Designing a minibinder against a dTTP/UTP pyrophosphatase

Our target is the dTTP/UTP pyrophosphatase of an Acholeplasmataceae bacterium.

Target sequence: MMYILASASPRRKEILEKANQKFEIITSNYVESNLGIDDPYKLVEELAYGKALEVAKKHPNRIIIGADTIVVVEGEVIGKPKDFNDAFKILKKLSNHYQEVVTGVALIYNDKVHKFHAVSEVIFRELNDQEIIDYINTGEPYDKAGAYAIQGKANDFVTSFNGEIENIMGFPIKRFLKEVKKFKEEINV

Starting binder: MENFTSEEVKEFLRRKLRELRETSDDDDEEIRRKVFKLGYKLFVAIGRSKQEAFKEALRFIESQ

Predicted complex (target, then binder):
């Protein structure tokens, strides 16, 4: 079956391609809004669902994959930085600190919906101000939750992680393969 | 908690892991993640640095 990936993320595209999944990319103009959800795991699942739902309405008889990634520190959701100063504050908060990278995934087939999330734990080494400034000036932080990309120059910031590295990159491919198999069985495709 | 040794923390984590496997509806991956997070917090509480606590919790869960 050829999936529809409702995400423009190059990292998610690459992860799915490397896992030999067949898909096309079709996105919508879903605008993330304050959903009033305090549980970050539910929040990220609902954000993933919102992205997939708009595409699913236009594409019957296809499995639509929505995804969203957040960073959580001590229960606080850390989004994309608004500007240089926000990126600096975020990276200071992550310096020598435990974080969770949480990706929500939504699978939609016609009126059937399956949502899940995957969590990876990450710890950064201590970061000094100058290396944070230098990293922000690369431009990498601005379109990424937590103000960093593990595949880029921020790879050097990570001392250890627990869980799927692909989840930290933006898509929990091993978990997805397990969940989509169950979903296909449920919907008889 | 400052009176607890590393081995006492590990024994507590083993008991907690068994308890969750017996009583929780969560799959095993989620149970292990909860125990990892608890282990990290406990190793910090007994005086490990954040870096050491993370590595000790990781080694613990990987051995299970």
């Amino acid at each position: 079956m050829m999936y529809i990936l409702a995400s423009a993320s190059p990292r998610r595209k690459e992860i799915l391609e490397k896992a030999n999944q067949k898909f096309e990319i079709i996105t919508s103009n879903y605008v993330e809004s304050n959903l009033g959800i305090d549980d970050p795991y539910k929040l990220v699942e609902e954000l993933a669902y919102g992205k997939a739902l708009e595409v699913a309405k236009k594409h019957p008889n296809r499995i639509i994959i929505g995804a969203d990634t957040i960073v959580v520190v001590e229960g606080e959701v850390i989004g994309k930085p608004k500007d240089f100063n926000d990126a600096f504050k975020i990276l200071k908060k992550l310096s020598n600190h435990y974080q969770e990278v949480v990706t929500g995934v939504a699978l939609i087939y016609n009126d059937k919906v399956h949502k899940f999330h995957a969590v990876s734990e990450v710890i950064f080494r201590e970061l000094n101000d100058q290396e944070i400034i230098d990293y922000i000036n690369t431009g990498e932080p601005y379109d990424k939750a937590g103000a960093y990309a593990i595949q880029g120059k921020a790879n050097d910031f990570v001392t250890s992680f627990n869980g799927e590295i692909e989840n930290i990159m933006g898509f929990p491919i091993k978990r997805f393969l397990k969940e989509v198999k169950k979903f296909k069985e449920e919907i008889n495709v | 908690m400052e009176n607890f040794t590393s081995e006492e923390v590990k024994e507590f984590l083993r008991r907690k892991l068994r308890e969750l496997r017996e009583t929780s509806d969560d799959d095993d991956e989620e149970i292990r993640r909860k125990v990892f997070k608890l282990g990290y917090k406990l190793f910090v509480a007994i005086g490990r640095s954040k870096q050491e606590a993370f590595k000790e919790a990781l080694r613990f869960i990987e051995s299970q």

Every structure and every shift in binding here comes from computation, not experiment.

We begin by giving the binder E29D, R33A, L42A and S49T, and the modelled interface improves. Asp29 forms a salt bridge with the target's Lys178, which Glu29 only grazed, and the binder's Asp27 now pairs with target Arg175 and Lys178. Ala33 keeps the arginine's contact with target Val119 but loses Glu121, while positions 42 and 49 make no lasting contact. The new charge pairs may explain the gain, though no mutation is isolated. This mutant becomes the incumbent, our best design so far.

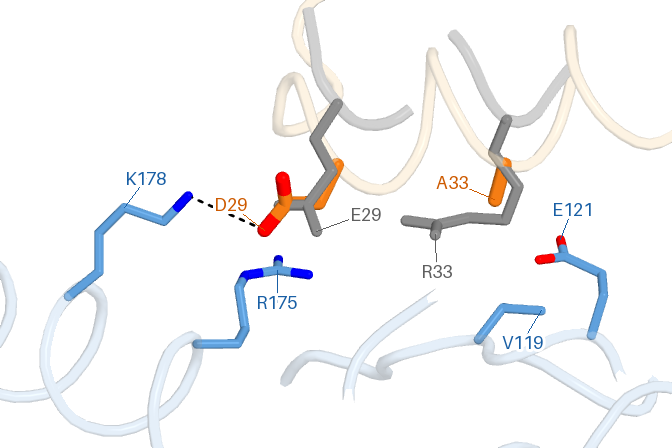
R33A and E29D near Val119, Glu121, Arg175 and Lys178, with old side chains gray, new ones orange and target residues blue. These views use one predicted model apiece and draw its polar contacts as dashes; the text follows the consensus of the predictions, so the two can differ.

Next come S6A, D27E, Y40W and F43E, and predicted affinity is much lower. Trp40 adds target His97 to the tyrosine's contact with Tyr98, and positions 6 and 43 stay off the interface. But the longer Glu27 loses the target's Arg175 and Lys178, and Asp29's bridge goes too, plausibly a costly loss.

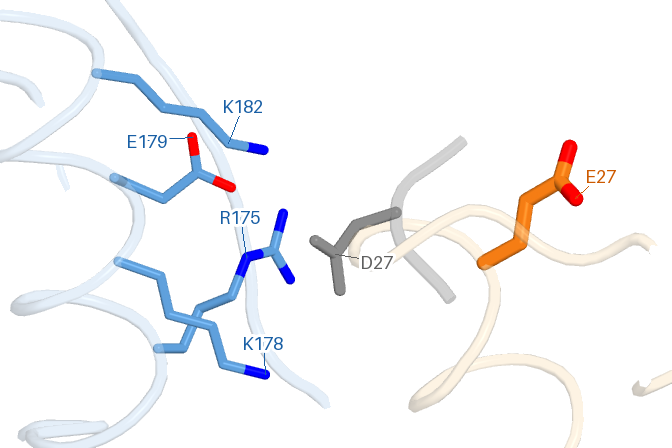
D27E beside target Arg175, Lys178, Glu179 and Lys182.

Q51H, in the binder's third helix, is expected to hurt. Like glutamine, histidine hydrogen-bonds to the target's Asn96, Thr159 and Phe124 backbone and rests against Ile123, so the contacts offer no explanation.

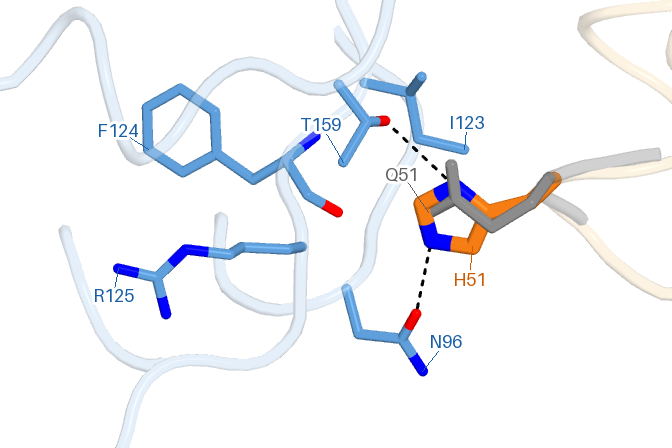
Q51H among target Asn96, Ile123, Phe124, Arg125 and Thr159.

With Q51I, predicted affinity is essentially unchanged. Isoleucine gives up those hydrogen bonds but still touches target Ile123, and the binder's Lys50 gains contact with His97. Perhaps nonpolar packing compensates. The incumbent keeps glutamine.

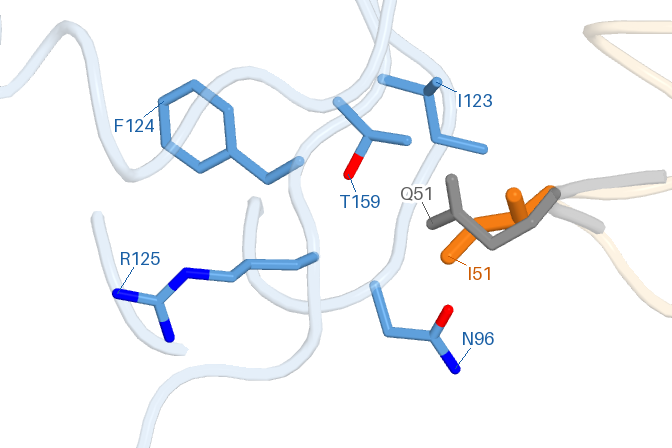
Q51I with target Asn96, Ile123, Phe124, Arg125 and Thr159.

Now take E30N, in the second helix: the modelled interface improves. Glu30 made a salt bridge with the target's Arg175. Asparagine hydrogen-bonds to that arginine and also to both the side chain and backbone of His117. An amide can donate as well as accept hydrogen bonds, which probably suits this spot. We carry Asn30 forward in the new incumbent.

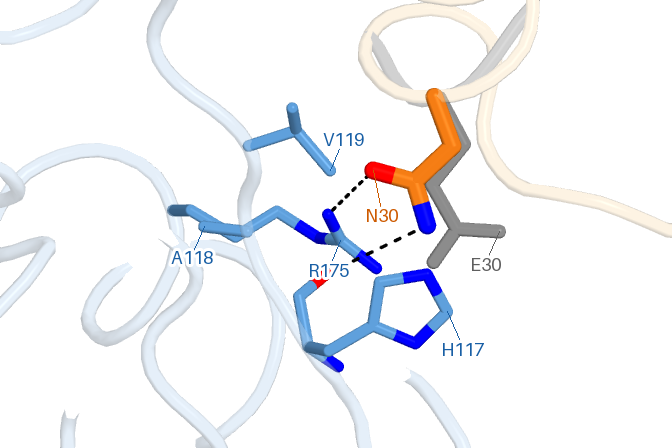
E30N beside target His117, Ala118, Val119 and Arg175.

Under D27E, N30H, K37A and F54M, the modelled interface deteriorates sharply. The binder shifts, and Glu27 loses its salt bridges. His30 still bonds to target His117, but no longer to its backbone or Arg175. Ala37 cannot pair with target Glu100 as lysine did, and Met54 retains only part of the phenylalanine's broad footprint. We cannot single out a cause.

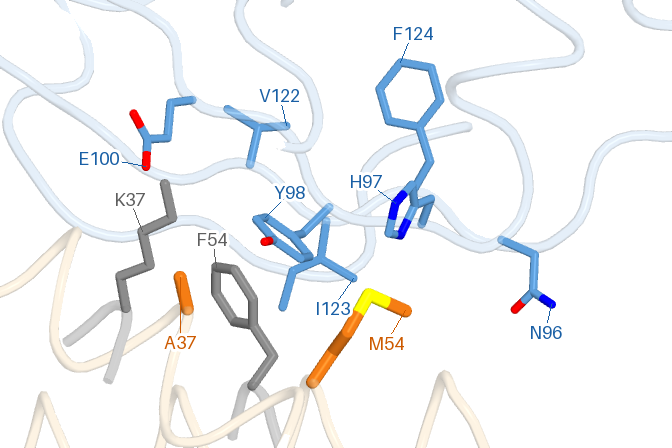
F54M and K37A with target Asn96, His97, Tyr98, Glu100 and Val122 through Phe124.

Combining N30Q, A33G, F36P and Y40F gives far lower predicted affinity. No reliable binding arrangement emerges, so we cannot read new contacts. The binder's Phe36 had lain against target Tyr98, Glu121 and Asn162, and proline and glycine could both destabilize the helix that carries it.

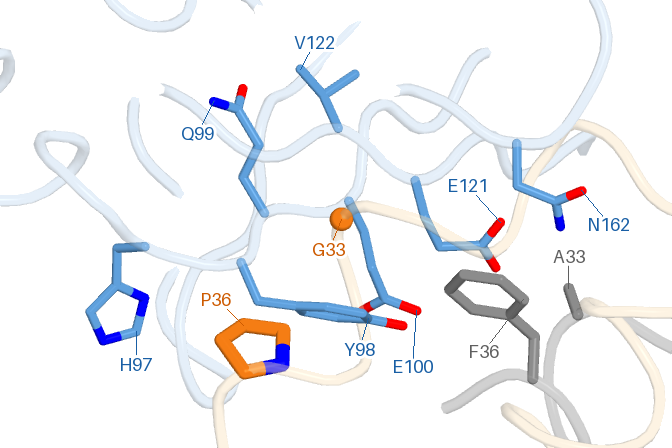
F36P and A33G, laid onto the incumbent's pose, near target Tyr98, Glu100, Glu121 and Asn162.

D27E, D29E, Y40D and Q51P together are expected to hurt badly. The binder's placement is again uncertain. Possibly aspartate is a poor substitute for the ring that met target Tyr98, while proline removes Gln51's hydrogen bonding and may distort the third helix.

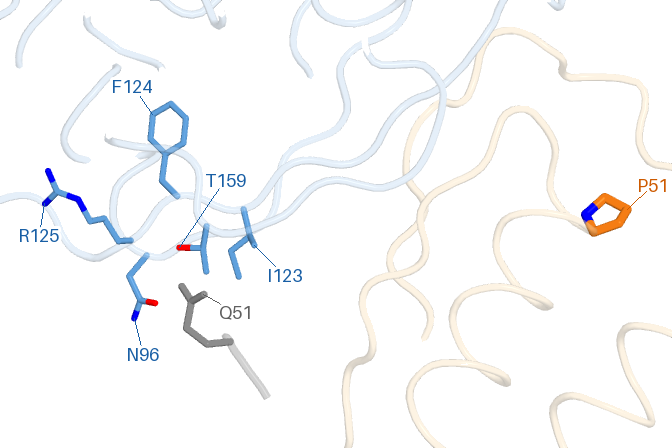
Q51P, overlaid on the incumbent's pose, with target Asn96, Ile123, Phe124, Arg125 and Thr159.

For D27Y, A33K, K37F and K50N, predicted affinity is far lower, with no trustworthy structure of the complex. The binder's Asp27 and Lys37 both made salt bridges that aromatic rings cannot, and its Lys50 bonded to the backbone of target Asn96. Any of these changes might contribute.

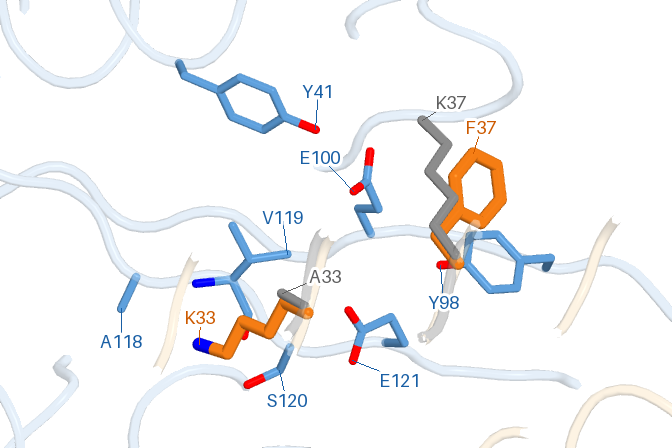
K37F and A33K, superimposed on the incumbent's pose, near target Tyr98, Glu100, Val119 and Glu121.

We turn to R14E, N30E, A33R and Q51E, and the modelled interface deteriorates greatly. Arg33 gains salt bridges with target Glu100 and Glu121, and position 14 stays out of contact. However, Glu30 finds no steady partner, Asp27 lets go of target Arg175, and Glu51, now against Arg125, keeps its hydrogen bond to Thr159 but loses those to Asn96 and Phe124. The losses apparently outweigh the new bridges.

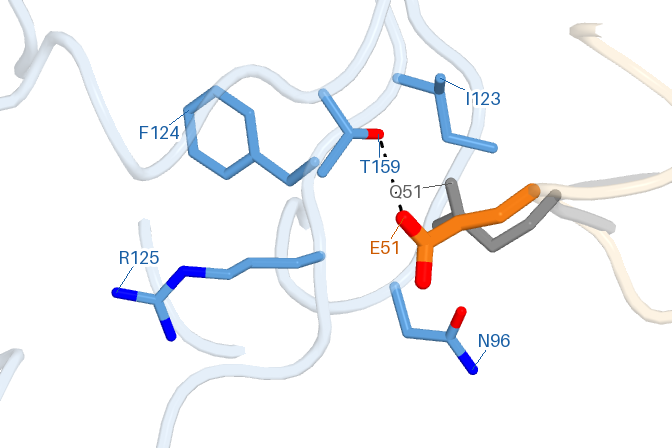
Q51E among target Asn96, Ile123, Phe124, Arg125 and Thr159.

The mutant with D27K, F54M, L58R and I61Y has much lower predicted affinity. Met54 keeps most of the phenylalanine's neighbors, Arg58 adds hydrogen bonds to the target's Phe161 backbone and Asn162, and Tyr61 makes no lasting contact. Lys27 leaves target Arg175 and Lys178 for the backbone of Lys115, perhaps repelled by like charge. The binder's Asn30 and Gln51 also lose hydrogen bonds.

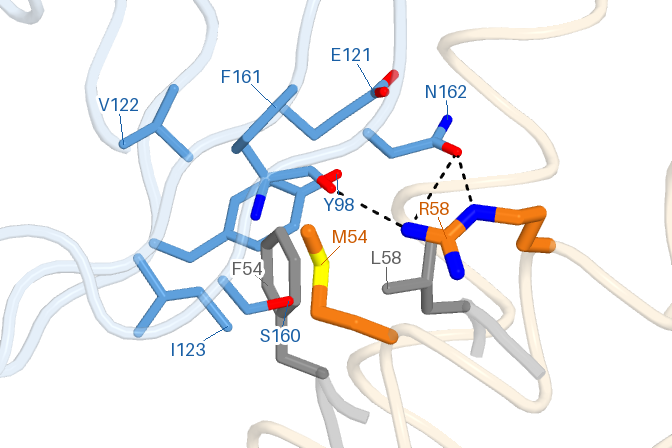
F54M and L58R with target Tyr98, Glu121 through Ile123, and Ser160 through Asn162.

F54T on its own is expected to hurt severely. The binder's Phe54 had nestled among the target's Tyr98, Glu121, Val122, Ile123, Ser160 and Phe161; with threonine, no dependable binding arrangement is found. A small polar side chain presumably cannot cover that surface, which suggests the ring is an anchor.

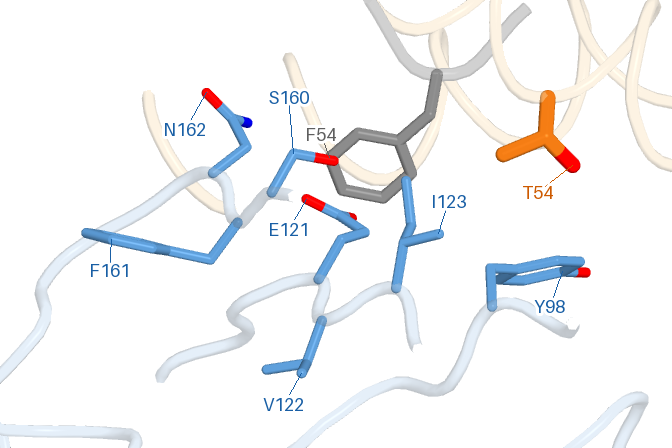
F54T with target Tyr98, Glu121 through Ile123, and Ser160 through Asn162.

With D27I, F36V, K37Q and K50H, predicted affinity drops a long way. Where this mutant sits is unclear. It lacks the charges that paired with target Arg175, Lys178 and Glu100, and the Phe36 ring beside Tyr98, so several explanations are possible.

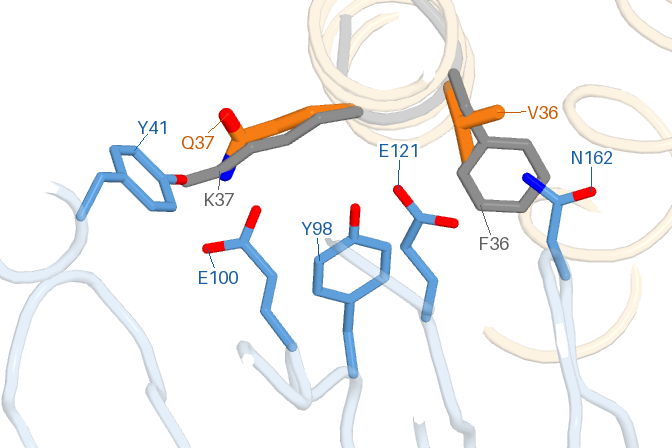
K37Q and F36V, placed on the incumbent's pose, near target Tyr41, Tyr98, Glu100, Glu121 and Asn162.

Q51I returns, now alongside Asn30, and the modelled interface holds about level. Isoleucine leans on target Ile123 and Thr159 without glutamine's hydrogen bonds, so those bonds again seem replaceable. The incumbent stands.

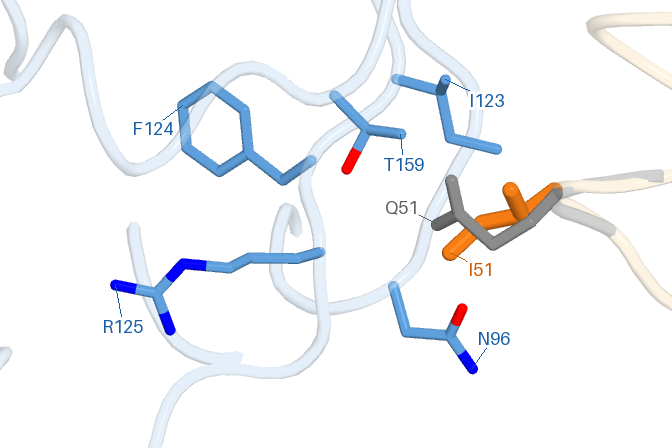
Q51I beside target Asn96, Ile123, Phe124, Arg125 and Thr159.

N30T lowers predicted affinity. Threonine keeps a hydrogen bond to target His117 and touches Tyr41, but misses the His117 backbone and Arg175, perhaps for lack of an amide. Nearby, the binder's Asp29 gains a bridge to Arg175 while Asp27 loses its bridge to Lys178.

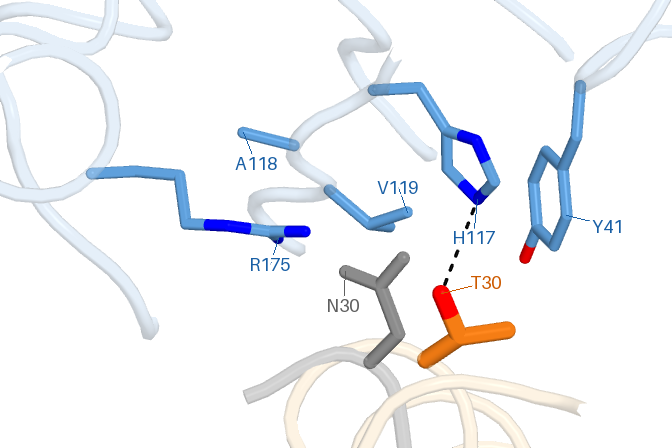
N30T with target Tyr41, His117, Ala118, Val119 and Arg175.

When we try N30G, the modelled interface deteriorates steeply. Asparagine's hydrogen bonds all vanish, the binder's Ala33 leaves target Val119, and its Lys50 loses the bond to the Asn96 backbone. Glycine may loosen the helix as well.

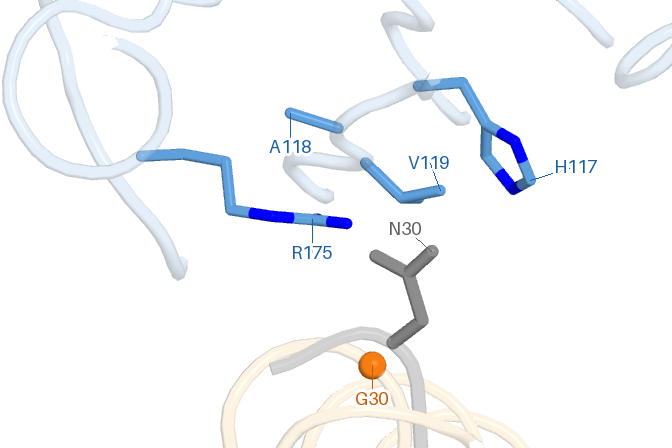
N30G near target His117, Ala118, Val119 and Arg175.

K37W is expected to hurt. Tryptophan still lies against the target's Tyr98 but forfeits lysine's salt bridge with Glu100, suggesting that bulk cannot stand in for charge here.

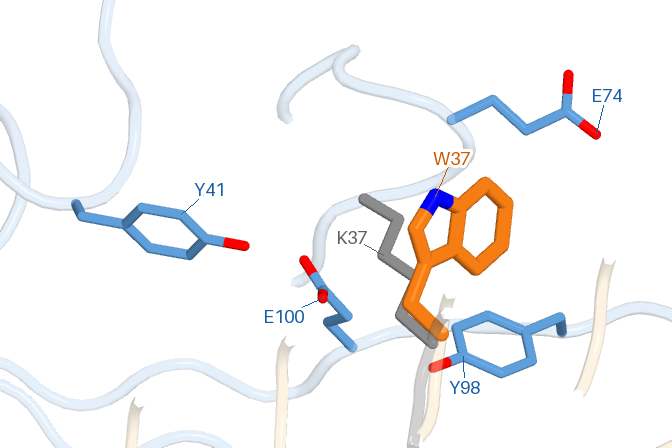
K37W with target Tyr41, Glu74, Tyr98 and Glu100.

With N30R, predicted affinity is far lower. Arginine touches target Tyr41 and makes none of asparagine's hydrogen bonds. Its length and positive charge probably fit poorly near the target's Arg175.

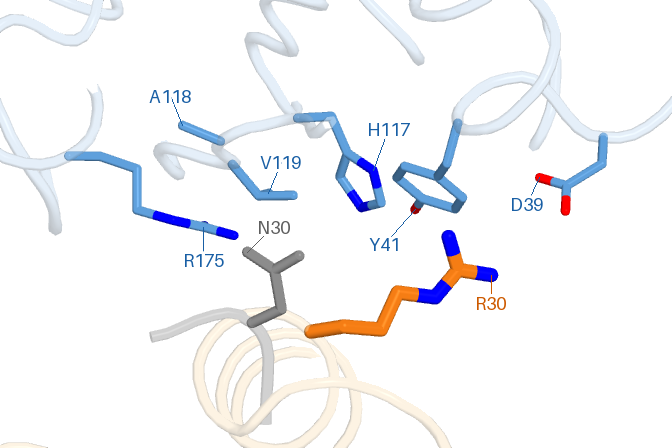
N30R with target Asp39, Tyr41, His117, Ala118, Val119 and Arg175.

Our best design overall therefore carries E29D, E30N, R33A, L42A and S49T. Its complex is confidently modelled, and its predicted affinity is much higher than at the start.

Final binder: MENFTSEEVKEFLRRKLRELRETSDDDDDNIRAKVFKLGYKAFVAIGRTKQEAFKEALRFIESQ

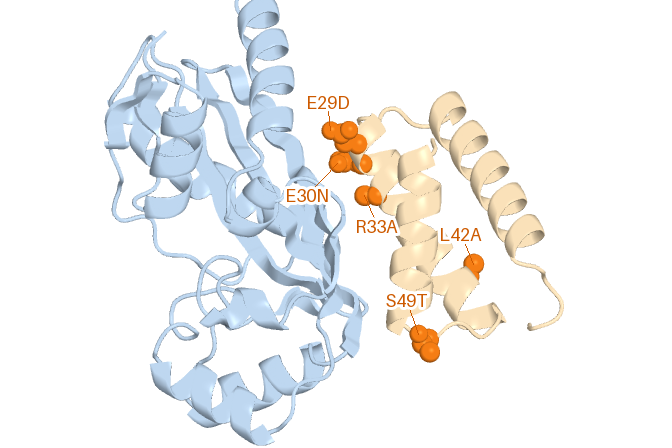
The final complex, with the target pale blue, the binder pale orange and side chains that differ from the start as orange spheres.

So what does this target want? Single mutations give the clearest evidence. The predictions favor a large hydrophobic ring at binder position 54, against the target's strands around Tyr98, Ile123 and Phe161. They favor a short amide at 30, linking target His117 and Arg175, and a positive lysine at 37, facing Glu100. Position 51 accepts glutamine or isoleucine about equally.

Less directly, they favor aspartates at 27 and 29 for the target's Arg175 and Lys178, and aromatics at 36 and 40 against Tyr98. Ala33, Lys50 and Leu58 complete the binder's interface, though none of these seven positions was changed alone.

The predictions argue against threonine at 54, histidine at 51, tryptophan at 37, and glutamate, threonine, glycine or arginine at 30. They also suggest caution with helix prolines and with replacing Asp27, although those changes came only in combinations.